# A nanobody against a thiamine-binding protein domain-containing protein

Target, thiamine-binding protein domain-containing protein: MHVIADLCVVPMGVGVSVGKYVAACEKVLKEAGLSHQLHAYGTNIEGPWDEVFSAIKRCHEVVHEMGAPRITSSMRFGTRTDRDQSMQDKIDSVHQQKD

Starting nanobody, numbered sequentially along its chain: QVQLQESGGGVVGPGGSLRLACAFSGRTSSAFSFAWFRQTPGEERDFVAAIIDYLDLTSYGDFVEGRFTITRDNAKNTVNLQMNFLKPEDTADYYCAARRRKGDDWGGYYWGQGTQVTVSS

Here is the predicted structure of the unmutated complex.
Amino acid sequence: MHVIADLCVVPMGVGVSVGKYVAACEKVLKEAGLSHQLHAYGTNIEGPWDEVFSAIKRCHEVVHEMGAPRITSSMRFGTRTDRDQSMQDKIDSVHQQKD
Amino acid sequence: QVQLQESGGGVVGPGGSLRLACAFSGRTSSAFSFAWFRQTPGEERDFVAAIIDYLDLTSYGDFVEGRFTITRDNAKNTVNLQMNFLKPEDTADYYCAARRRKGDDWGGYYWGQGTQVTVSS
Repeated sequence: MHVIADLCVVPMGVGVSVGKYVAACEKVLKEAGLSHQLHAYGTNIEGPWDEVFSAIKRCHEVVHEMGAPRITSSMRFGTRTDRDQSMQDKIDSVHQQKD
Repeated sequence: QVQLQESGGGVVGPGGSLRLACAFSGRTSSAFSFAWFRQTPGEERDFVAAIIDYLDLTSYGDFVEGRFTITRDNAKNTVNLQMNFLKPEDTADYYCAARRRKGDDWGGYYWGQGTQVTVSS
């Protein structure tokens, strides 16, 4: 089952500069071989259900191993069964729409 | 079975340096991440530094302020903590810890016995 997700990992107890934790999550996603795109408030991820959710758990594990005692995350995700649709296809569909 | 043994603790004056070493017994070093923690009596352990070399990452507690460097020597199976510009506040027992990449629960670190660092004013 293909998943398209938007993930925001928010480490707590580590000060206000969180860039290194975001960079660590990007490395986790890259090592997992998942298509992903960083944006201003999170990361878009796509792939098979088990691989996406396993990588999200690993992001939490790595951020905790980096010294963050607490993490709160937000995620929005979806699946569909009527046809295949990638993240790029969703973007292209919007750009092709007229006012 | 994973065993960790710290060494290199001692007494040093303010502004001094110490290098802690943690000998790791285990078959696959890439299967573990490593950390240093410190503790004073009656307090919880404080995070000092971590190295997650299978992701090429290091992390430090805020109080480190660039004074410590964690490194790993895969040939010697050691994890080292170079501590520079030591302050009296750095006085503590220092513990090496390792966590397996897979199969361990949260907080499932393997711990060494600790090495004492004393920074006398």

All structures and binding effects described here are computed, not measured.

## I52R/D56W

The I52R/D56W mutant is predicted to bind much more weakly than the starting design. Originally, Ile52 in CDR2 rests against the target's Glu65, and Asp56 makes a backbone hydrogen bond to the target's Lys27. The mutant has no reliable pose, perhaps because the larger side chains crowd the interface.

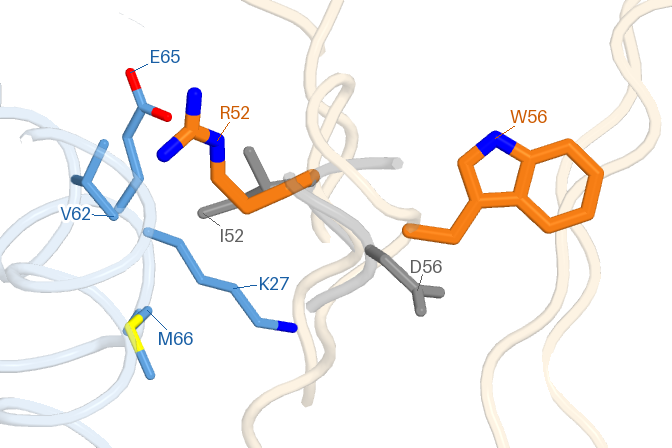
I52R/D56W is overlaid on the earlier pose near target Lys27 and Glu65, with old side chains gray, new ones orange and target residues blue. In every panel, a dashed line is a polar contact in that particular model; only those that persist from model to model count as bonds in the text.

## Y54P/L55E

Y54P/L55E, also in CDR2, weakens predicted binding. Like Tyr54, Pro54 only grazes the target. Glu55 pairs with target Arg58 and touches Val28, but lacks Leu55's backbone hydrogen bond to Lys27 and its packing against Lys27 and Val62. The binder's Arg101 also loses its salt bridge to target Glu31. The new ion pair apparently cannot offset these losses.

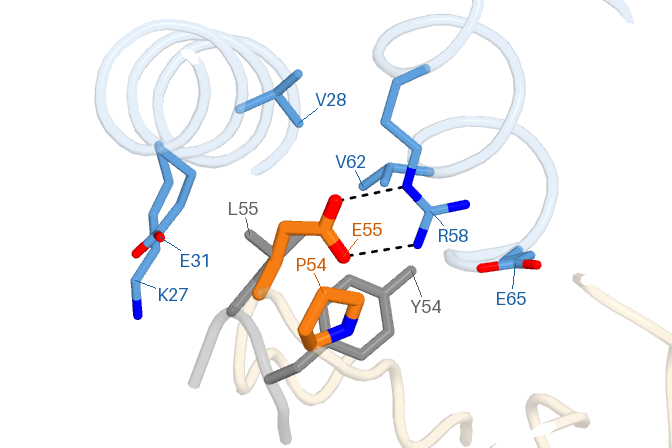
Y54P/L55E is shown with target Lys27, Val28, Arg58 and Val62.

## Y54V/L57F

Much weaker binding is predicted for Y54V/L57F, which finds no dependable pose. Tyr54 makes little contact, whereas Leu57 lies against target Ala24 and Lys27. A rigid phenyl ring may fit poorly on that helix, although either replacement could be responsible.

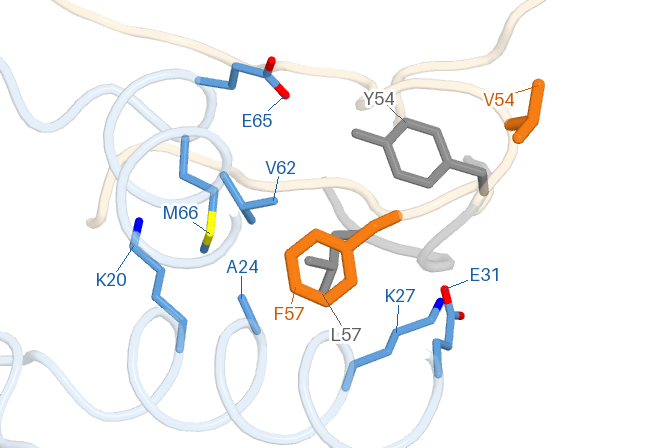
Y54V/L57F is shown with target Ala24, Lys27, Glu31 and Val62.

## L55Y/R99L

The L55Y/R99L mutant is expected to bind far more weakly, and its placement is uncertain. It enlarges the side chain lying against target Lys27 and Val62 and removes CDR3's Arg99, which forms a salt bridge with target Glu65. Leucine cannot supply that charge.

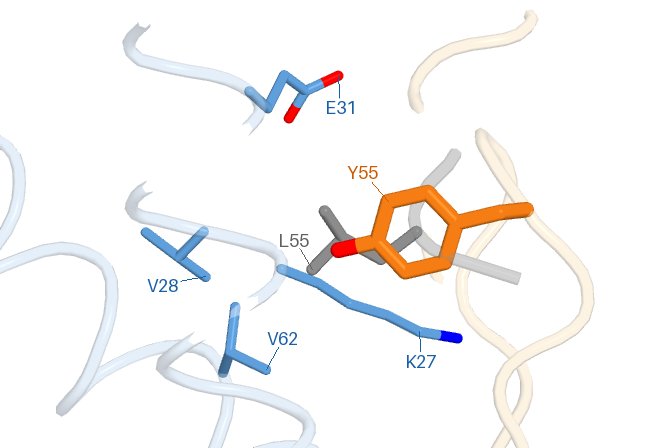
L55Y is overlaid on the earlier pose beside target Lys27, Val28 and Val62.

## S59D/R101K

With S59D/R101K, predicted binding is much weaker and no clear pose emerges. Ser59 in CDR2 hydrogen-bonds to target Lys20 and the Met66 backbone, while Arg101 in CDR3 pairs with target Glu31. Lysine keeps the charge, but aspartate lacks serine's hydroxyl donor, a possible cause of the loss.

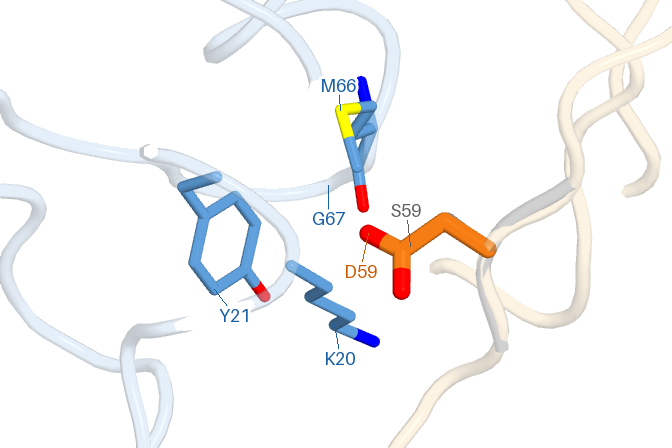
S59D is overlaid on the earlier pose beside target Lys20 and Met66.

## S33T/Y54D

The S33T/Y54D mutant is predicted to bind more tightly and becomes the best design so far. Thr33 in CDR1 keeps serine's hydrogen bond to target Glu65 and adds packing against it. Asp54 turns a marginal contact into a salt bridge with target Arg58. Both plausibly help.

Nearby, the binder's Leu55 gains contact with target Val28, while Ser59 loses its bond to target Lys20. Arg101 leaves target Glu31 to lie against Arg58, and Arg99 also approaches that like charge, which Asp54 may help offset.

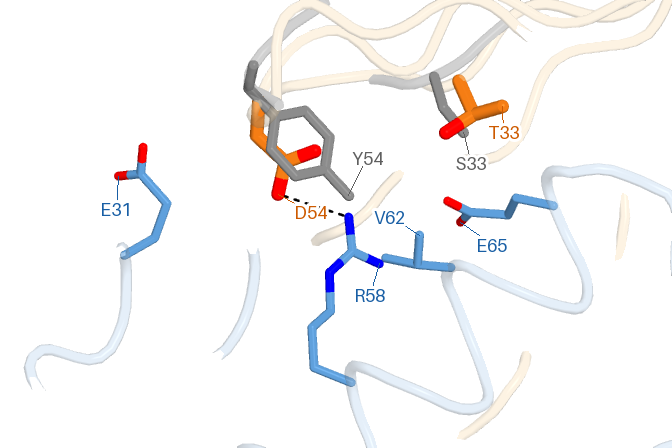
S33T/Y54D is shown with target Arg58 and Glu65.

## T33A/R101L

Relative to the S33T/Y54D design, T33A/R101L is predicted to bind more weakly. Ala33 still touches target Glu65 but cannot make threonine's hydrogen bond. Leu101 removes a like charge beside target Arg58, yet also gives up most of the packing there. The binder's Arg99 loses a salt bridge to target Glu61, so any relief of repulsion seems outweighed.

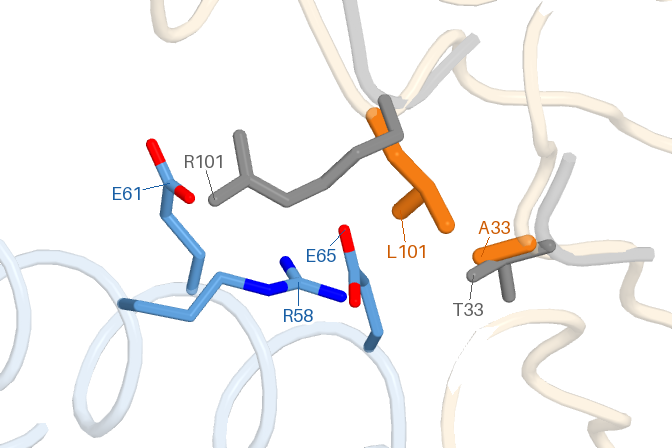
T33A/R101L is shown with target Arg58, Glu61 and Glu65.

## I52D/Y109F

Predicted binding is far weaker for I52D/Y109F, whose pose is unresolved. Aspartate puts a negative charge where Ile52 meets target Glu65, inviting repulsion. The CDR3 replacement removes the hydroxyl from Tyr109, which only brushes the same glutamate.

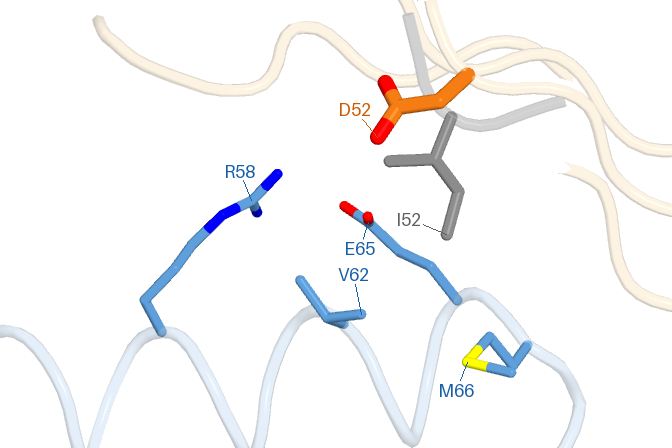
I52D is overlaid on the earlier pose near target Val62 and Glu65.

## I52Y/R99Y

I52Y/R99Y is also expected to bind much more weakly, with no trustworthy pose. Both binder positions normally press against target Glu65, where aromatic rings may be hard to accommodate. Tyrosine also lacks the charge behind Arg99's salt bridges to target Glu61 and Glu65.

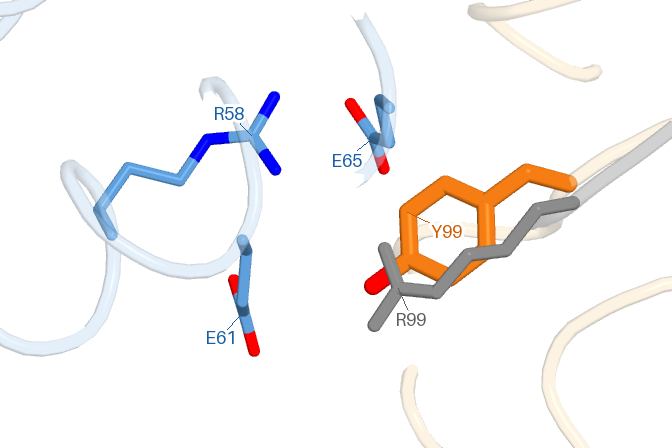
R99Y is overlaid on the earlier pose near target Arg58, Glu61 and Glu65.

## I52L/R99E

For I52L/R99E, the prediction is much weaker binding without a settled pose. Leu52 changes only the branching of the side chain beside target Glu65. Glu99 might suit the nearby target Arg58, but it would probably repel Glu61 and Glu65, the former partners of Arg99.

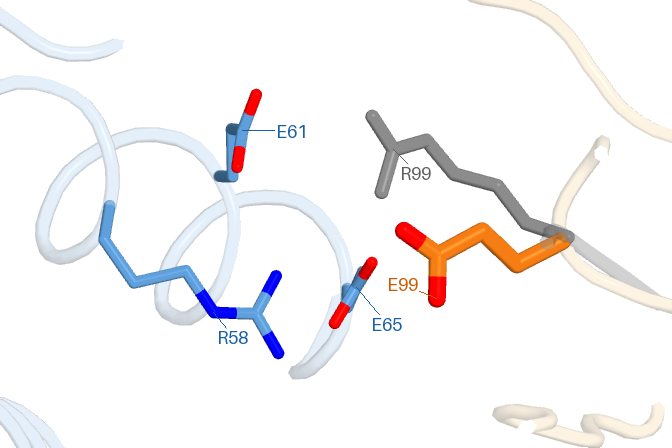
R99E is overlaid on the earlier pose near target Arg58, Glu61 and Glu65.

## T33K/I52M

The T33K/I52M mutant is predicted to bind far more weakly and cannot be placed reliably. Lysine could in principle pair with target Glu65, but both replacements put long, flexible chains where compact, branched ones meet that residue. Fit may matter more here than an extra positive charge.

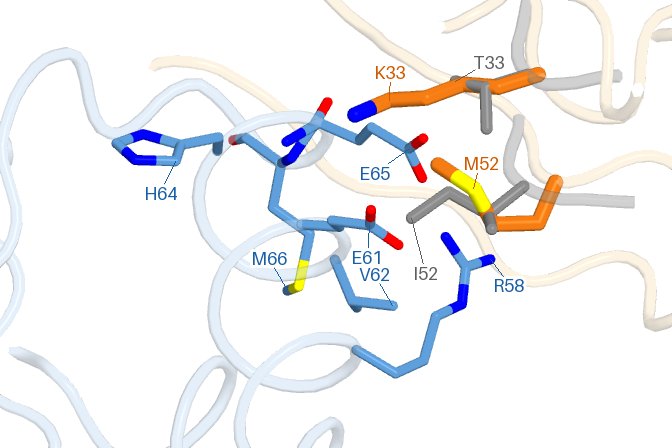
T33K/I52M is overlaid on the earlier pose near target Glu61, Val62 and Glu65.

## I52L/L55P

Much weaker binding is expected from I52L/L55P, again without a credible pose. Besides reshaping the contact with target Glu65, it removes the leucine covering target Lys27, Val28 and Val62. Proline's constrained backbone could also disturb the loop's hydrogen bond to Lys27.

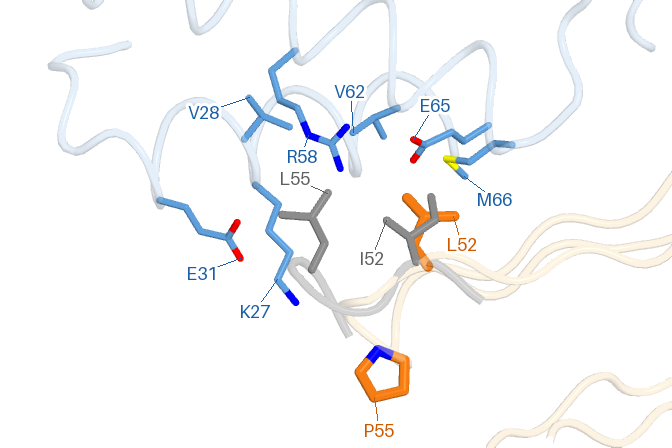
I52L/L55P is shown with target Lys27, Val28, Val62 and Glu65.

## S59V/D104E

S59V/D104E greatly weakens predicted binding. Val59 still lies against target Met66 but loses serine's hydrogen bond to its backbone. In CDR3, Glu104 merely skims target Glu61, whereas Asp104 made a backbone hydrogen bond to target Lys57. The binder's Arg99 also loses its pairing with Glu61. A new bond from Tyr109 to the backbone of target Glu65 apparently does not compensate.

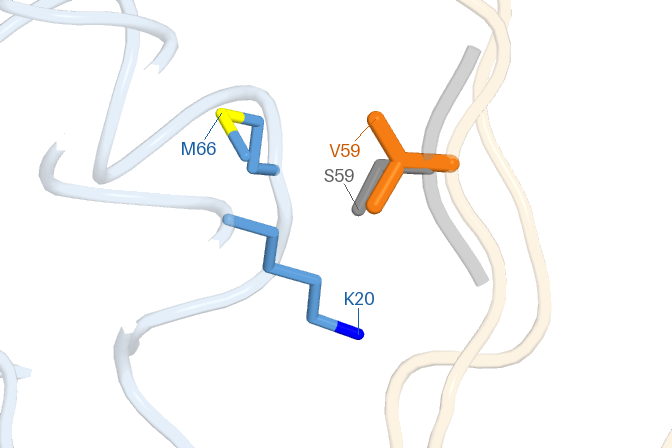
S59V is shown with target Lys20 and Met66.

## L55Y/Y109N

The L55Y/Y109N mutant is predicted to bind much more weakly. Tyr55 retains leucine's contacts and adds target Glu31, while Asn109 gives up a faint contact with target Glu65. The binder's Arg101 gains a backbone hydrogen bond to target Arg58, and Arg99 loses both its proximity to Arg58 and its salt bridge to Glu61. These changes do not readily explain so large a loss.

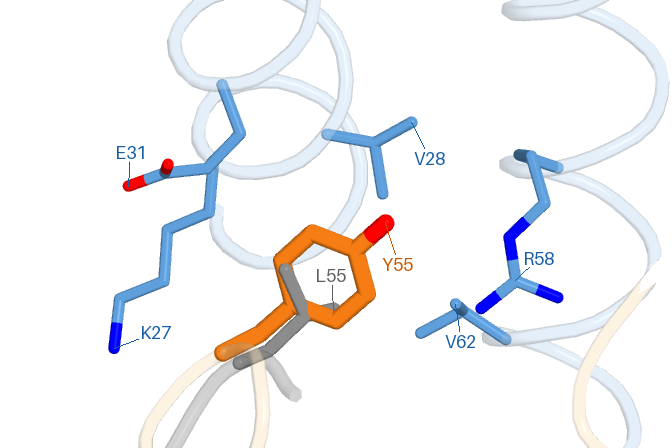
L55Y is shown with target Lys27, Val28, Glu31 and Val62.

## A50D/D105E

With A50D/D105E, predicted binding is far weaker and the pose is undetermined. Asp105 in CDR3 has no persistent target contact. Ala50 in CDR2 lightly touches target Glu65, so an aspartate there may bring both crowding and repulsion.

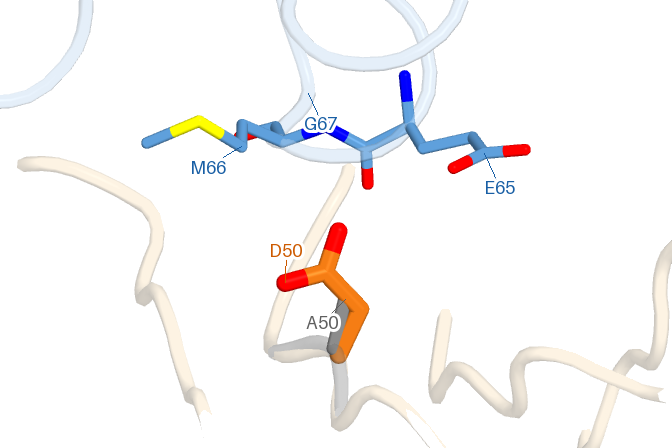
A50D is overlaid on the earlier pose near target Glu65 and Met66.

## D53E/L57I

Tighter binding is predicted for D53E/L57I, making it the best design so far. In CDR2, neither Asp53 nor Glu53 contacts the target consistently. Ile57 keeps leucine's packing against target Ala24 and Met66 and adds Lys27, while the binder's Arg99 loses packing against target Glu65 but retains the salt bridge. Isoleucine's shape may suit this surface better, though an indirect effect of Glu53 remains possible.

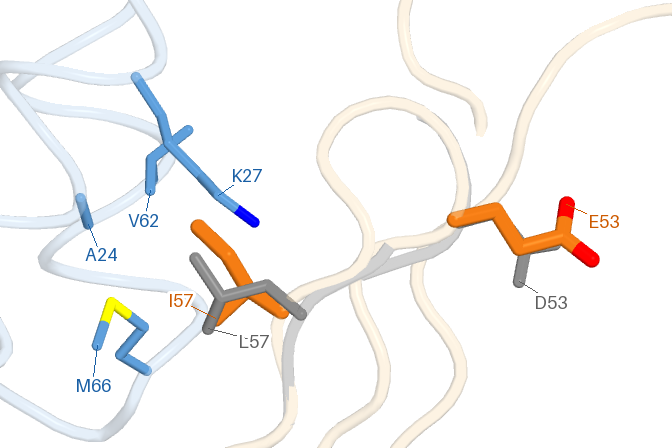
D53E/L57I is shown with target Ala24, Lys27 and Met66.

## The final design

The best design overall carries S33T/D53E/Y54D/L57I. It is predicted to bind much more tightly than the starting nanobody, with moderate confidence in the modelled interface.

Final sequence: QVQLQESGGGVVGPGGSLRLACAFSGRTSSAFTFAWFRQTPGEERDFVAAIIEDLDITSYGDFVEGRFTITRDNAKNTVNLQMNFLKPEDTADYYCAARRRKGDDWGGYYWGQGTQVTVSS

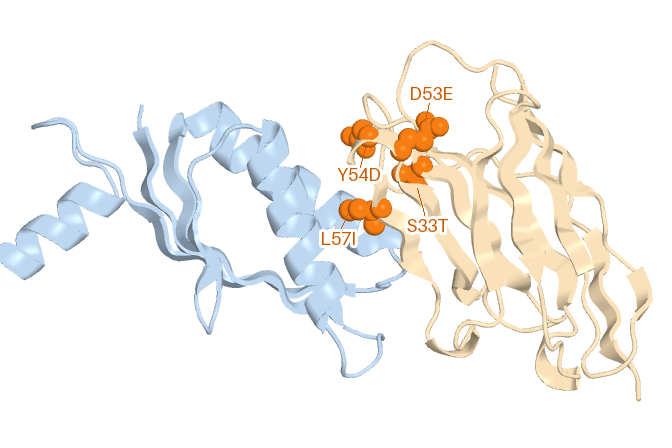
The final complex shows the target in pale blue, the binder in pale orange and the side chains that differ from the start as orange spheres.

## What the target wants from a binder

The predictions favor a binder that surrounds the target's Glu65 with a small hydroxyl-bearing residue at position 33, isoleucine at 52 and arginine at 99, which also pairs with target Glu61. Aspartate at 54 complements target Arg58, against which the binder's Arg101 rests.

On the target's helices, the predictions favor branched aliphatic side chains: Leu55 against Lys27, Val28 and Val62, and Ile57 against Ala24, Lys27 and Met66. Backbone hydrogen bonds from binder positions 55 and 56 hold target Lys27, and Ser59 supplies a hydroxyl to the backbone of target Met66. The untested binder residues Phe47 and Trp106 add aromatic packing, on target Met66 and Gly67 and on Glu61, His64 and Glu65, respectively.

The changes to avoid appear to be acids facing target Glu65, aromatic rings or proline in the CDR2 packing positions, and loss of the hydroxyl at 33 or 59. Every mutant replacing Ile52, Leu55 or Arg99 is predicted to bind more weakly. Because replacements always come in pairs, each preference is an inference.